Mutating a nanobody against RaiA

The starting design was a 112-residue nanobody that had no well-defined position on its target, the ribosome-associated translation inhibitor RaiA from Muribaculaceae. The structures and binding effects described here came from a structure prediction model, so they are informed guesses and not measurements.

Target: MEVKIQAIHFDIADKLVSFINKKAERLARHNVNISTVDVTLKVVKPETAMNKEALVKVAVPQQDDFVATKIADTFEEAIDLCLEAIERQLEKKKDRK

Starting nanobody: EVQLVESGGGLVQAGGSLRLSCVASGITISKSDLAWYRQPPGNERDWVATIMKGRTHYADSVKGRFTVSRDNAKNTLYLQMNSLEPEDTATYYCWDEDDGIWGQGTLVTVSS

Numbering runs sequentially along each chain and follows no antibody scheme. Mutations were always in the nanobody, and each trial was compared with the best design so far, called the template.

1. Trp95Phe put a smaller aromatic ring into CDR3, at a position with no contacts that could yet be trusted. Predicted binding to the target was about preserved. The nanobody still did not settle, so there was little to learn about ring size, and Trp95 stayed.

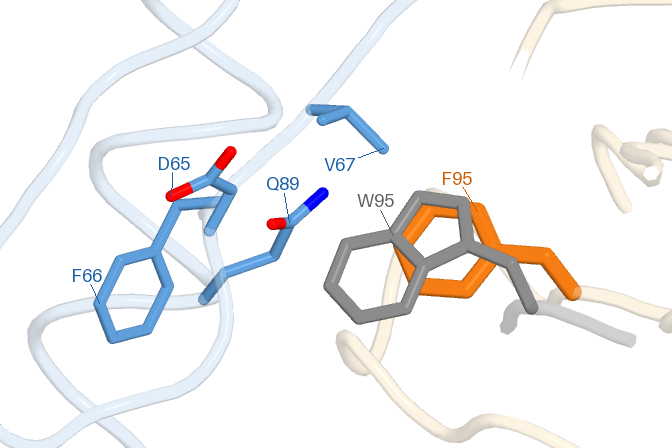
Trp95Phe near target Asp65, Phe66, Val67 and Gln89, with the old side chain gray, the new one orange and target residues blue. These views use one predicted model apiece and draw its polar contacts as dashes; a bond that most other predictions lack is treated as absent in the text.

2. Gly100Leu added a hydrophobic side chain to CDR3, where the glycine had no assignable partner. The mutation weakened the predicted interaction. Leucine restricts a backbone more than glycine does, but without a reliable pose the cause remained open.

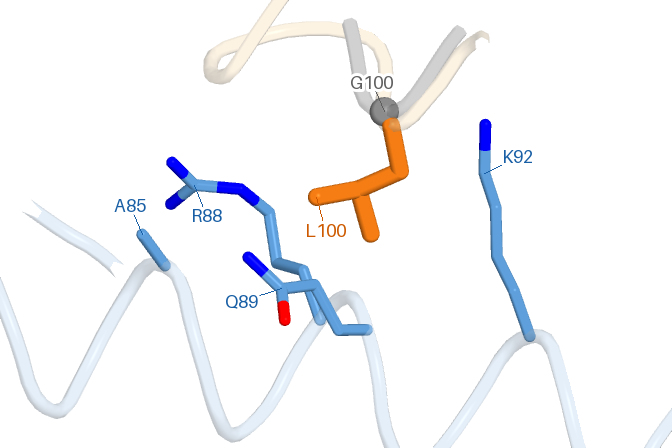
Gly100Leu with target Ala85, Arg88, Gln89 and Lys92, the old binder laid onto the new pose.

3. Glu97Asn shortened and neutralized a CDR3 side chain whose contacts were likewise undefined. From what the model said, this likely diminished binding. The variant also failed to settle, leaving no way to separate the loss of charge from the loss of length.

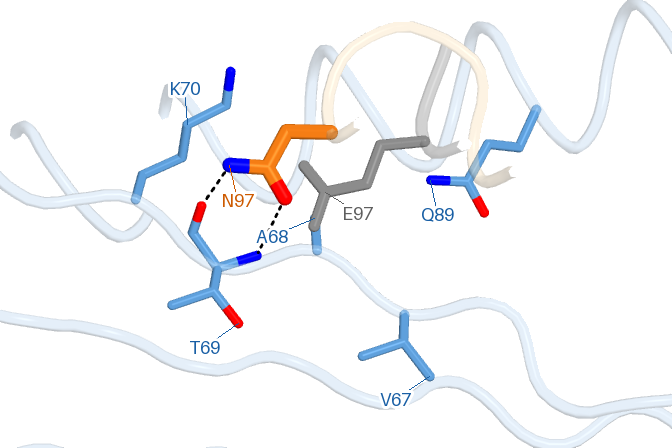
Glu97Asn beside target residues Val67 to Lys70 and Gln89.

4. Asp99Gln exchanged a CDR3 carboxylate, again without known partners, for a longer, neutral amide. The model estimated that this boosted binding, and the variant became the template. The nanobody now had a defined pose, lying along the target strand from Phe66 to Ile71, and the backbone of Gln99 hydrogen-bonded to target Arg96. Since that bond did not use the new side chain, the benefit may have been indirect, perhaps through easing repulsion in a run of four acidic residues.

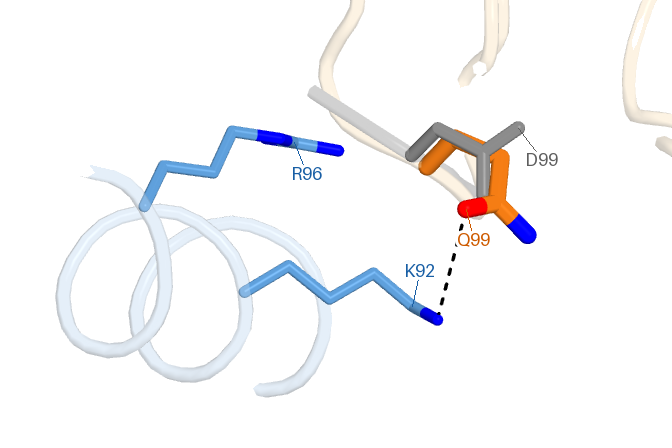
Asp99Gln with target Lys92 and Arg96.

5. Thr50Ile and His57Val made two CDR2 positions hydrophobic. Thr50 had only grazed target Thr69, while His57 had rested against target Thr69 and Ile71. Following these mutations, the nanobody was predicted to bind much more weakly. The pose became uncertain, and neither mutation could be blamed individually.

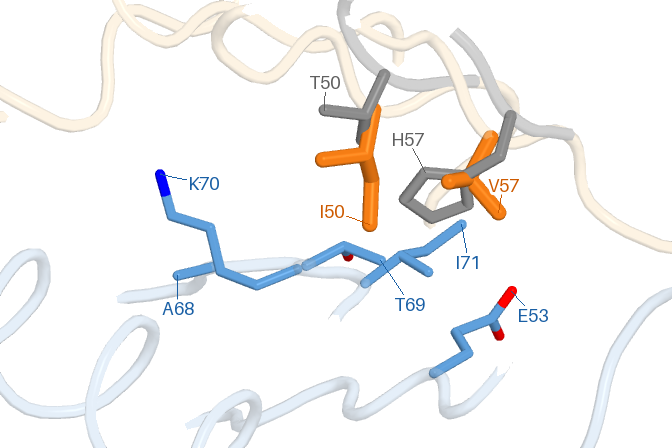
Thr50Ile and His57Val with target Glu53 and Ala68 to Ile71, the variant laid onto the earlier pose.

6. Met52Leu replaced a flexible CDR2 side chain, which lay against target Lys70, with a shorter, branched one. Predicted affinity decreased sharply relative to the template. No dependable pose remained, so in this template the methionine's contact may have helped hold the loop in place.

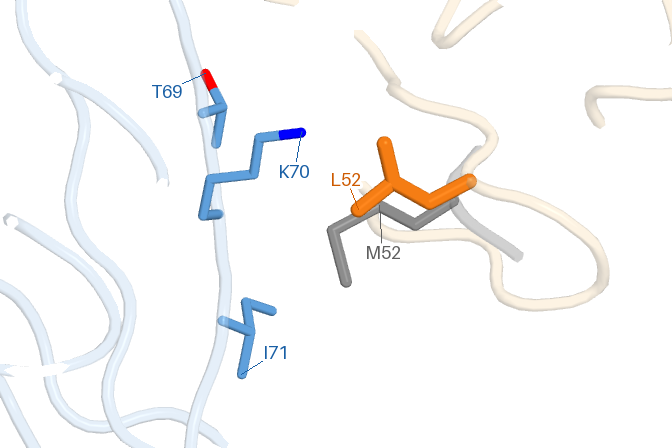
Met52Leu with target Thr69, Lys70 and Ile71.

7. His57Leu substituted an aliphatic side chain for the CDR2 ring that packed against target Thr69 and Ile71. Predicted binding was severely impaired. The model could no longer place the nanobody, which suggested that CDR2, as it then stood, relied on the histidine's shape or polarity.

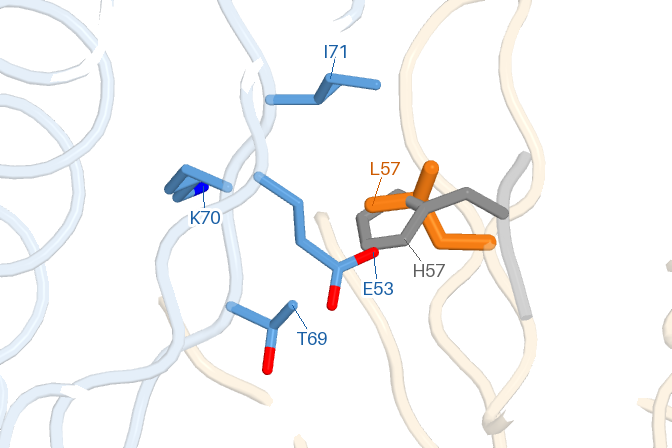
His57Leu with target Glu53, Thr69, Lys70 and Ile71.

8. Glu97Tyr altered a well-connected CDR3 residue. Glu97 packed against target Ala68, hydrogen-bonded to the backbone of target Thr69, formed a salt bridge with target Lys70 and bonded through its own backbone to target Gln89. The mutation greatly weakened the predicted interaction. The pose was lost, probably because a bulky, neutral ring could not reproduce the carboxylate's polar contacts.

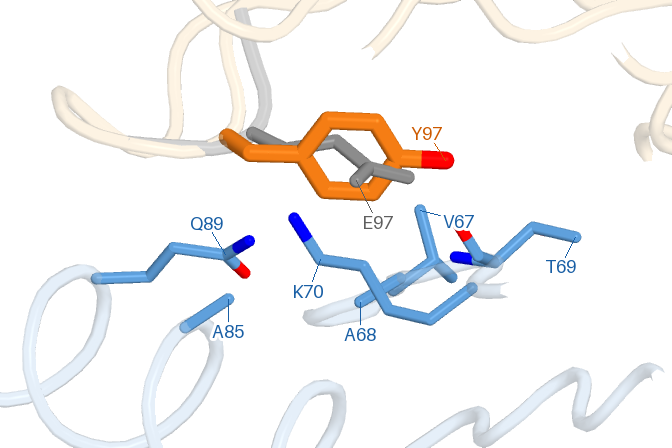
Glu97Tyr with target Val67 to Lys70, Ala85 and Gln89, the variant laid onto the earlier pose.

9. Gly54Asp and Tyr58Ser changed two CDR2 residues, neither of which touched the target consistently. From what the model said, the pair likely enhanced binding, and both entered the template. The new residues made no steady contacts either, and a salt bridge from framework Glu44 to target Lys57 disappeared. The contacts therefore did not explain the gain, nor could it be assigned to one mutation.

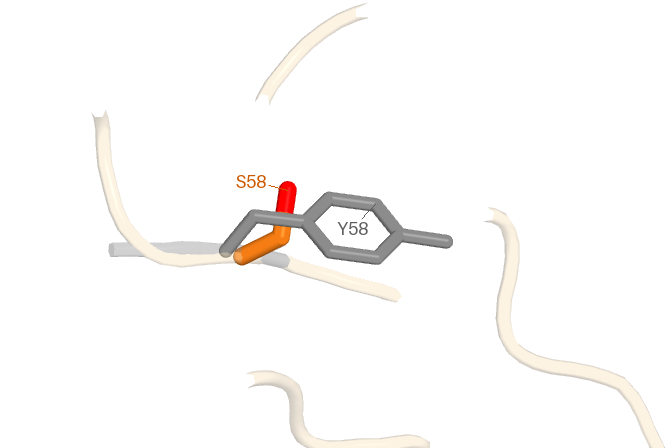
Tyr58Ser, with no target residue close enough to be drawn.

10. Glu97Asp kept the charge but took one methylene out of the side chain that reached target Ala68, Thr69 and Lys70. The model estimated that binding was greatly diminished. The nanobody lost its defined position. Charge alone seemed insufficient, presumably because the shorter residue could not reach both the Thr69 backbone and the lysine.

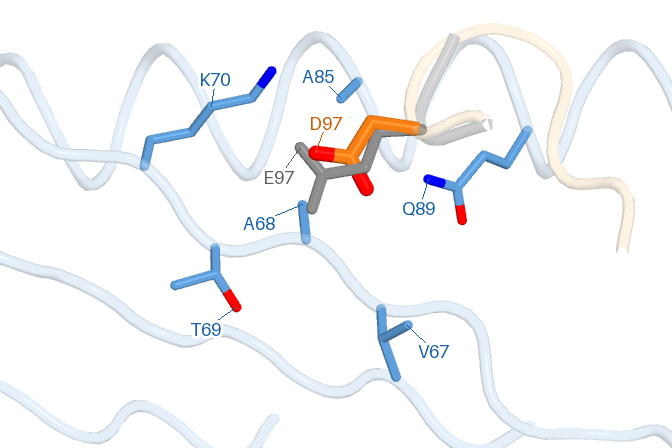
Glu97Asp with target Val67 to Lys70, Ala85 and Gln89.

11. Asp33Ser placed a small, neutral residue in CDR1, where the aspartate had formed a second salt bridge to target Lys70. Following this mutation, the nanobody was expected to bind far more weakly. It had no reliable pose, suggesting that a hydroxyl could not stand in for the charge facing that lysine.

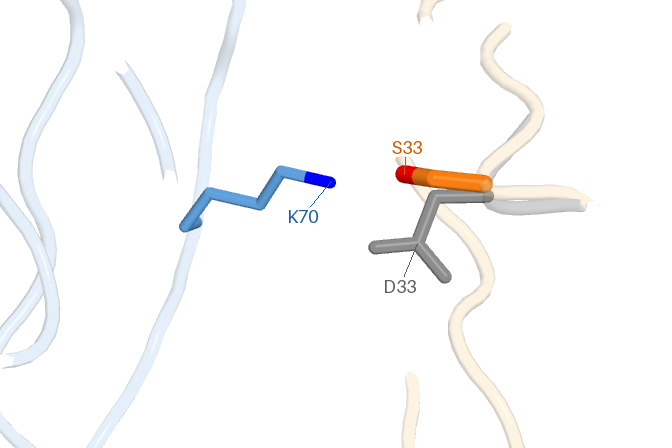
Asp33Ser with target Lys70, the variant laid onto the earlier pose.

12. Gly100Ala added a methyl group to a CDR3 residue whose backbone hydrogen-bonded to target Arg96. Predicted affinity was roughly maintained. Ala100 packed against target Gln89, and its backbone bonded to target Lys93 instead. This looked like an even exchange of contacts, and the template kept its glycine.

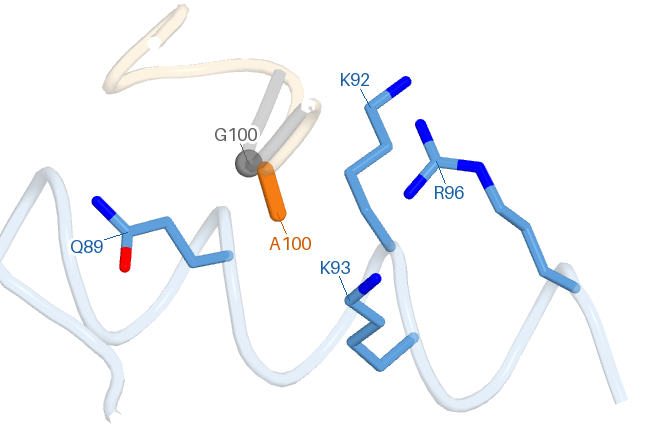
Gly100Ala with target Gln89, Lys92, Lys93 and Arg96.

13. Asp33Tyr put a large aromatic residue in place of the CDR1 aspartate paired with target Lys70. Predicted binding was badly impaired. As with serine, the pose became uncertain. With a small and a large neutral residue faring alike, the missing negative charge was the simplest explanation.

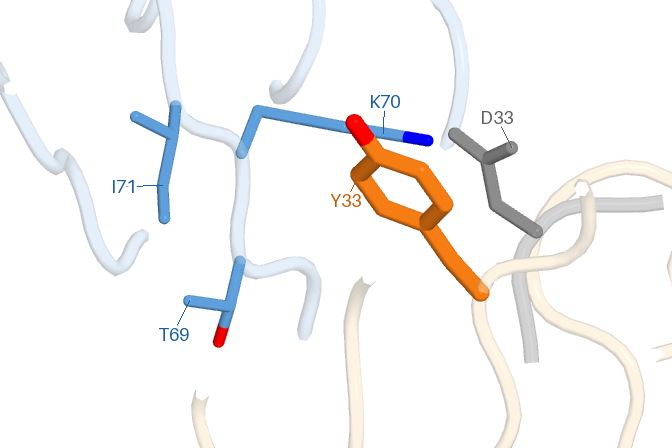
Asp33Tyr with target Thr69, Lys70 and Ile71.

14. Glu97Gln preserved the length of the glutamate that contacted target Ala68, Thr69, Lys70 and Gln89, but removed its charge. This weakened the predicted interaction, though less than aspartate had. Gln97 retained the packing and both hydrogen bonds, losing only the salt bridge to target Lys70. A polar group at the proper reach thus seemed enough to hold the pose, with the charge adding to the predicted strength.

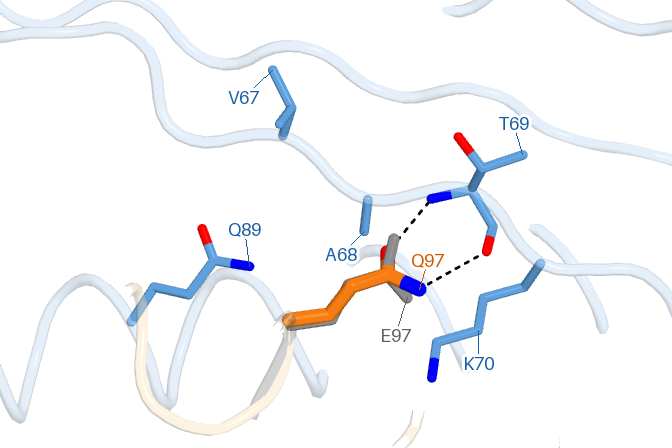
Glu97Gln with target Val67 to Lys70 and Gln89.

15. His57Leu was tried again, now with Asp54 and Ser58 in CDR2. In this template the histidine hydrogen-bonded to target Glu53 and packed against target Thr69, Lys70 and Ile71. From what the model said, the mutation likely enhanced binding, and it was carried forward. Leu57 packed against target Glu53 and Ile71. In the framework, Glu44 regained its salt bridge to target Lys57, while Arg45 gained a backbone hydrogen bond to that lysine and a salt bridge to target Asp64. Binder Arg55 lost its packing on target Met50, and binder Asp98 its salt bridge to target Arg88. These scattered changes suggested that the nanobody had shifted a little. Only the mutations at 54 and 58 distinguished this from trial 7, so the leucine's value apparently depended on its neighbors.

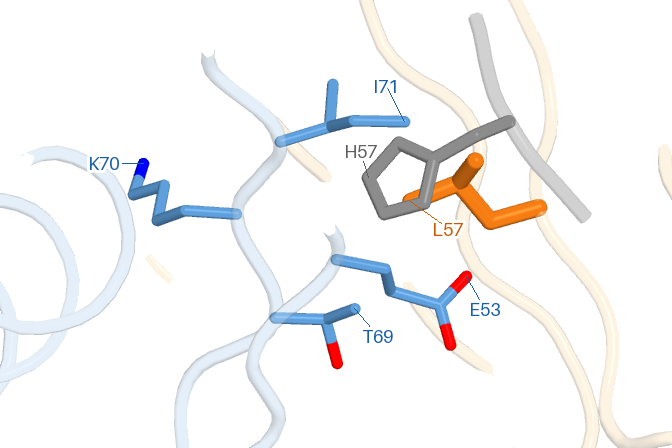
His57Leu with target Glu53, Thr69, Lys70 and Ile71.

16. Arg55Lys retained a positive charge in CDR2, where the arginine hydrogen-bonded to the backbone of target Met50 and packed against target Ile71. The model estimated that this diminished binding. Lys55 only brushed those two residues, and the return of the salt bridge from binder Asp98 to target Arg88 did not compensate. The longer reach and flat guanidinium group of arginine probably mattered more than charge alone.

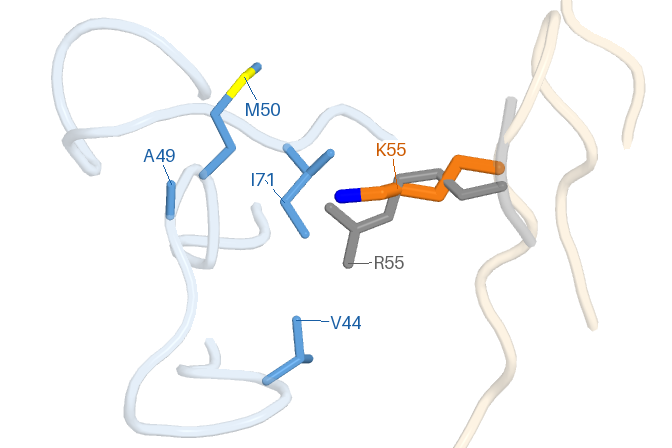
Arg55Lys with target Val44, Ala49, Met50 and Ile71.

17. Glu97Trp and Gln99Glu were made together in CDR3. Glu97 had contacted target Ala68, Thr69, Lys70 and Gln89, and the backbone of Gln99 had bonded to target Arg96. Following these mutations, the nanobody was predicted to bind far more weakly. The pose was lost. Earlier results at 97 made the tryptophan a natural suspect, but the acid restored at 99 could also have contributed.

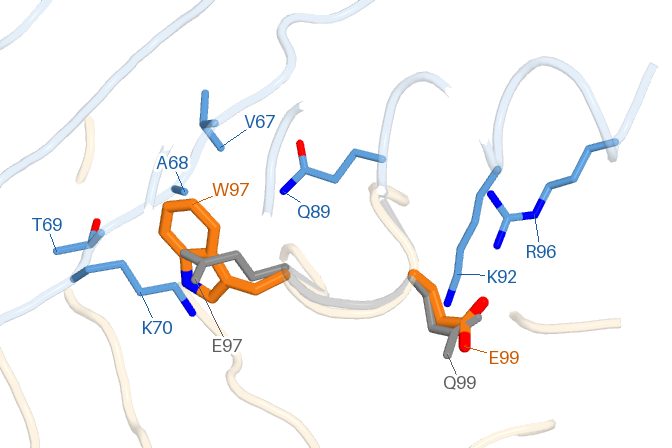
Glu97Trp and Gln99Glu with target Val67 to Lys70, Gln89, Lys92 and Arg96, the variant laid onto the earlier pose.

18. Glu97Leu put a purely hydrophobic side chain where the glutamate packed against target Ala68 and bonded to target Thr69 and Lys70. Predicted affinity decreased steeply relative to the template. The nanobody no longer settled. Leucine can form neither a side-chain hydrogen bond nor a salt bridge, and packing alone apparently could not replace them.

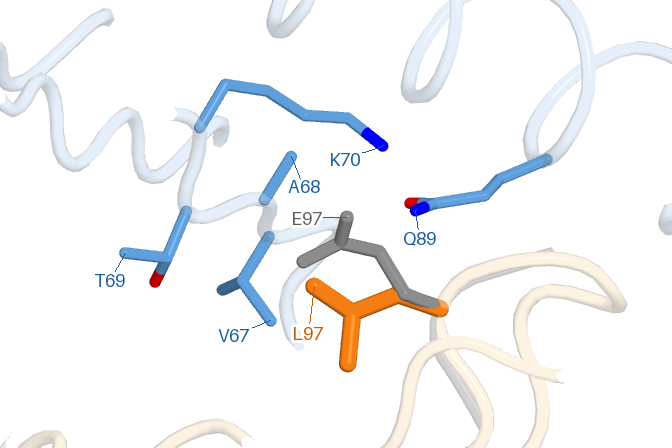
Glu97Leu with target Val67 to Lys70 and Gln89, the variant laid onto the earlier pose.

19. Met52Leu was revisited in a CDR2 that now held Asp54, Leu57 and Ser58, with the methionine still lying against target Lys70. Predicted binding was improved, and the variant became the template. Leu52 touched target Thr69 and Ile71 only lightly, while binder Asp98 recovered its salt bridge to target Arg88. That bridge had also appeared with Arg55Lys, so the contacts did not fully explain the gain. The contrast with trial 6 suggested that the altered loop accommodated leucine differently.

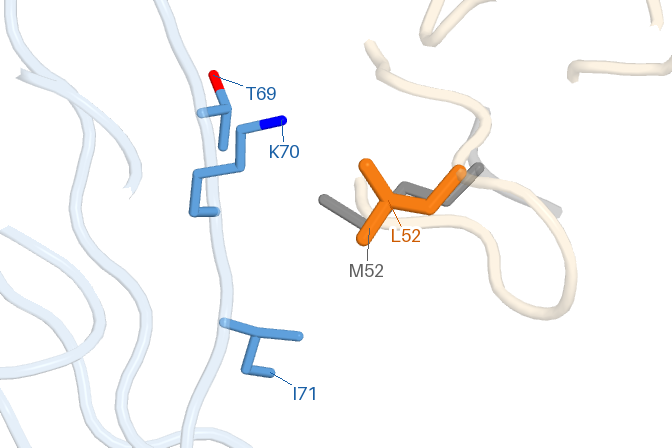
Met52Leu with target Thr69, Lys70 and Ile71.

That design was the best overall, carrying Met52Leu, Gly54Asp, His57Leu, Tyr58Ser and Asp99Gln. It had a well-defined modelled interface and was predicted to bind far better than the start.

Final nanobody: EVQLVESGGGLVQAGGSLRLSCVASGITISKSDLAWYRQPPGNERDWVATILKDRTLSADSVKGRFTVSRDNAKNTLYLQMNSLEPEDTATYYCWDEDQGIWGQGTLVTVSS

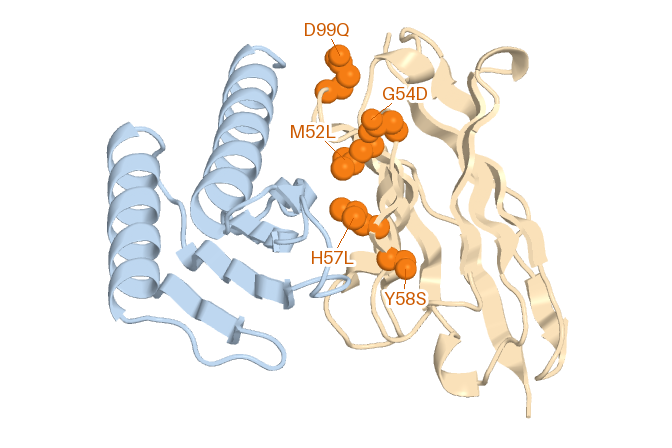
The whole final complex, with the target pale blue, the binder pale orange and side chains that differ from the start as orange spheres.

The predictions favored a binder that covered the target strand from Phe66 to Ile71 and met target Lys70 with two acids, Asp33 and Glu97. Position 97 needed both the charge and the length of glutamate, which also reached the backbone of target Thr69. Aromatic residues covered the strand, with binder Trp95, Tyr37 and Trp102 against target Val67 and binder Trp47 against target Glu53, Leu55 and Thr69. At the strand's end, binder Leu57 and Arg55 packed against target Ile71, the arginine also bonding to the backbone of target Met50.

Around this center, binder Glu44, Arg45, Asp60 and Asp98 paired with target Lys57, Asp64, Lys42 and Arg88 respectively, although these binder residues were never varied. The model preferred glutamine to aspartate at 99, accepted glycine or alanine at 100, and favored leucine at 52 and 57 only once Asp54 and Ser58 were present. It argued against neutralizing either partner of target Lys70, putting a shorter, aromatic or hydrophobic residue at 97, and trading Arg55 for lysine.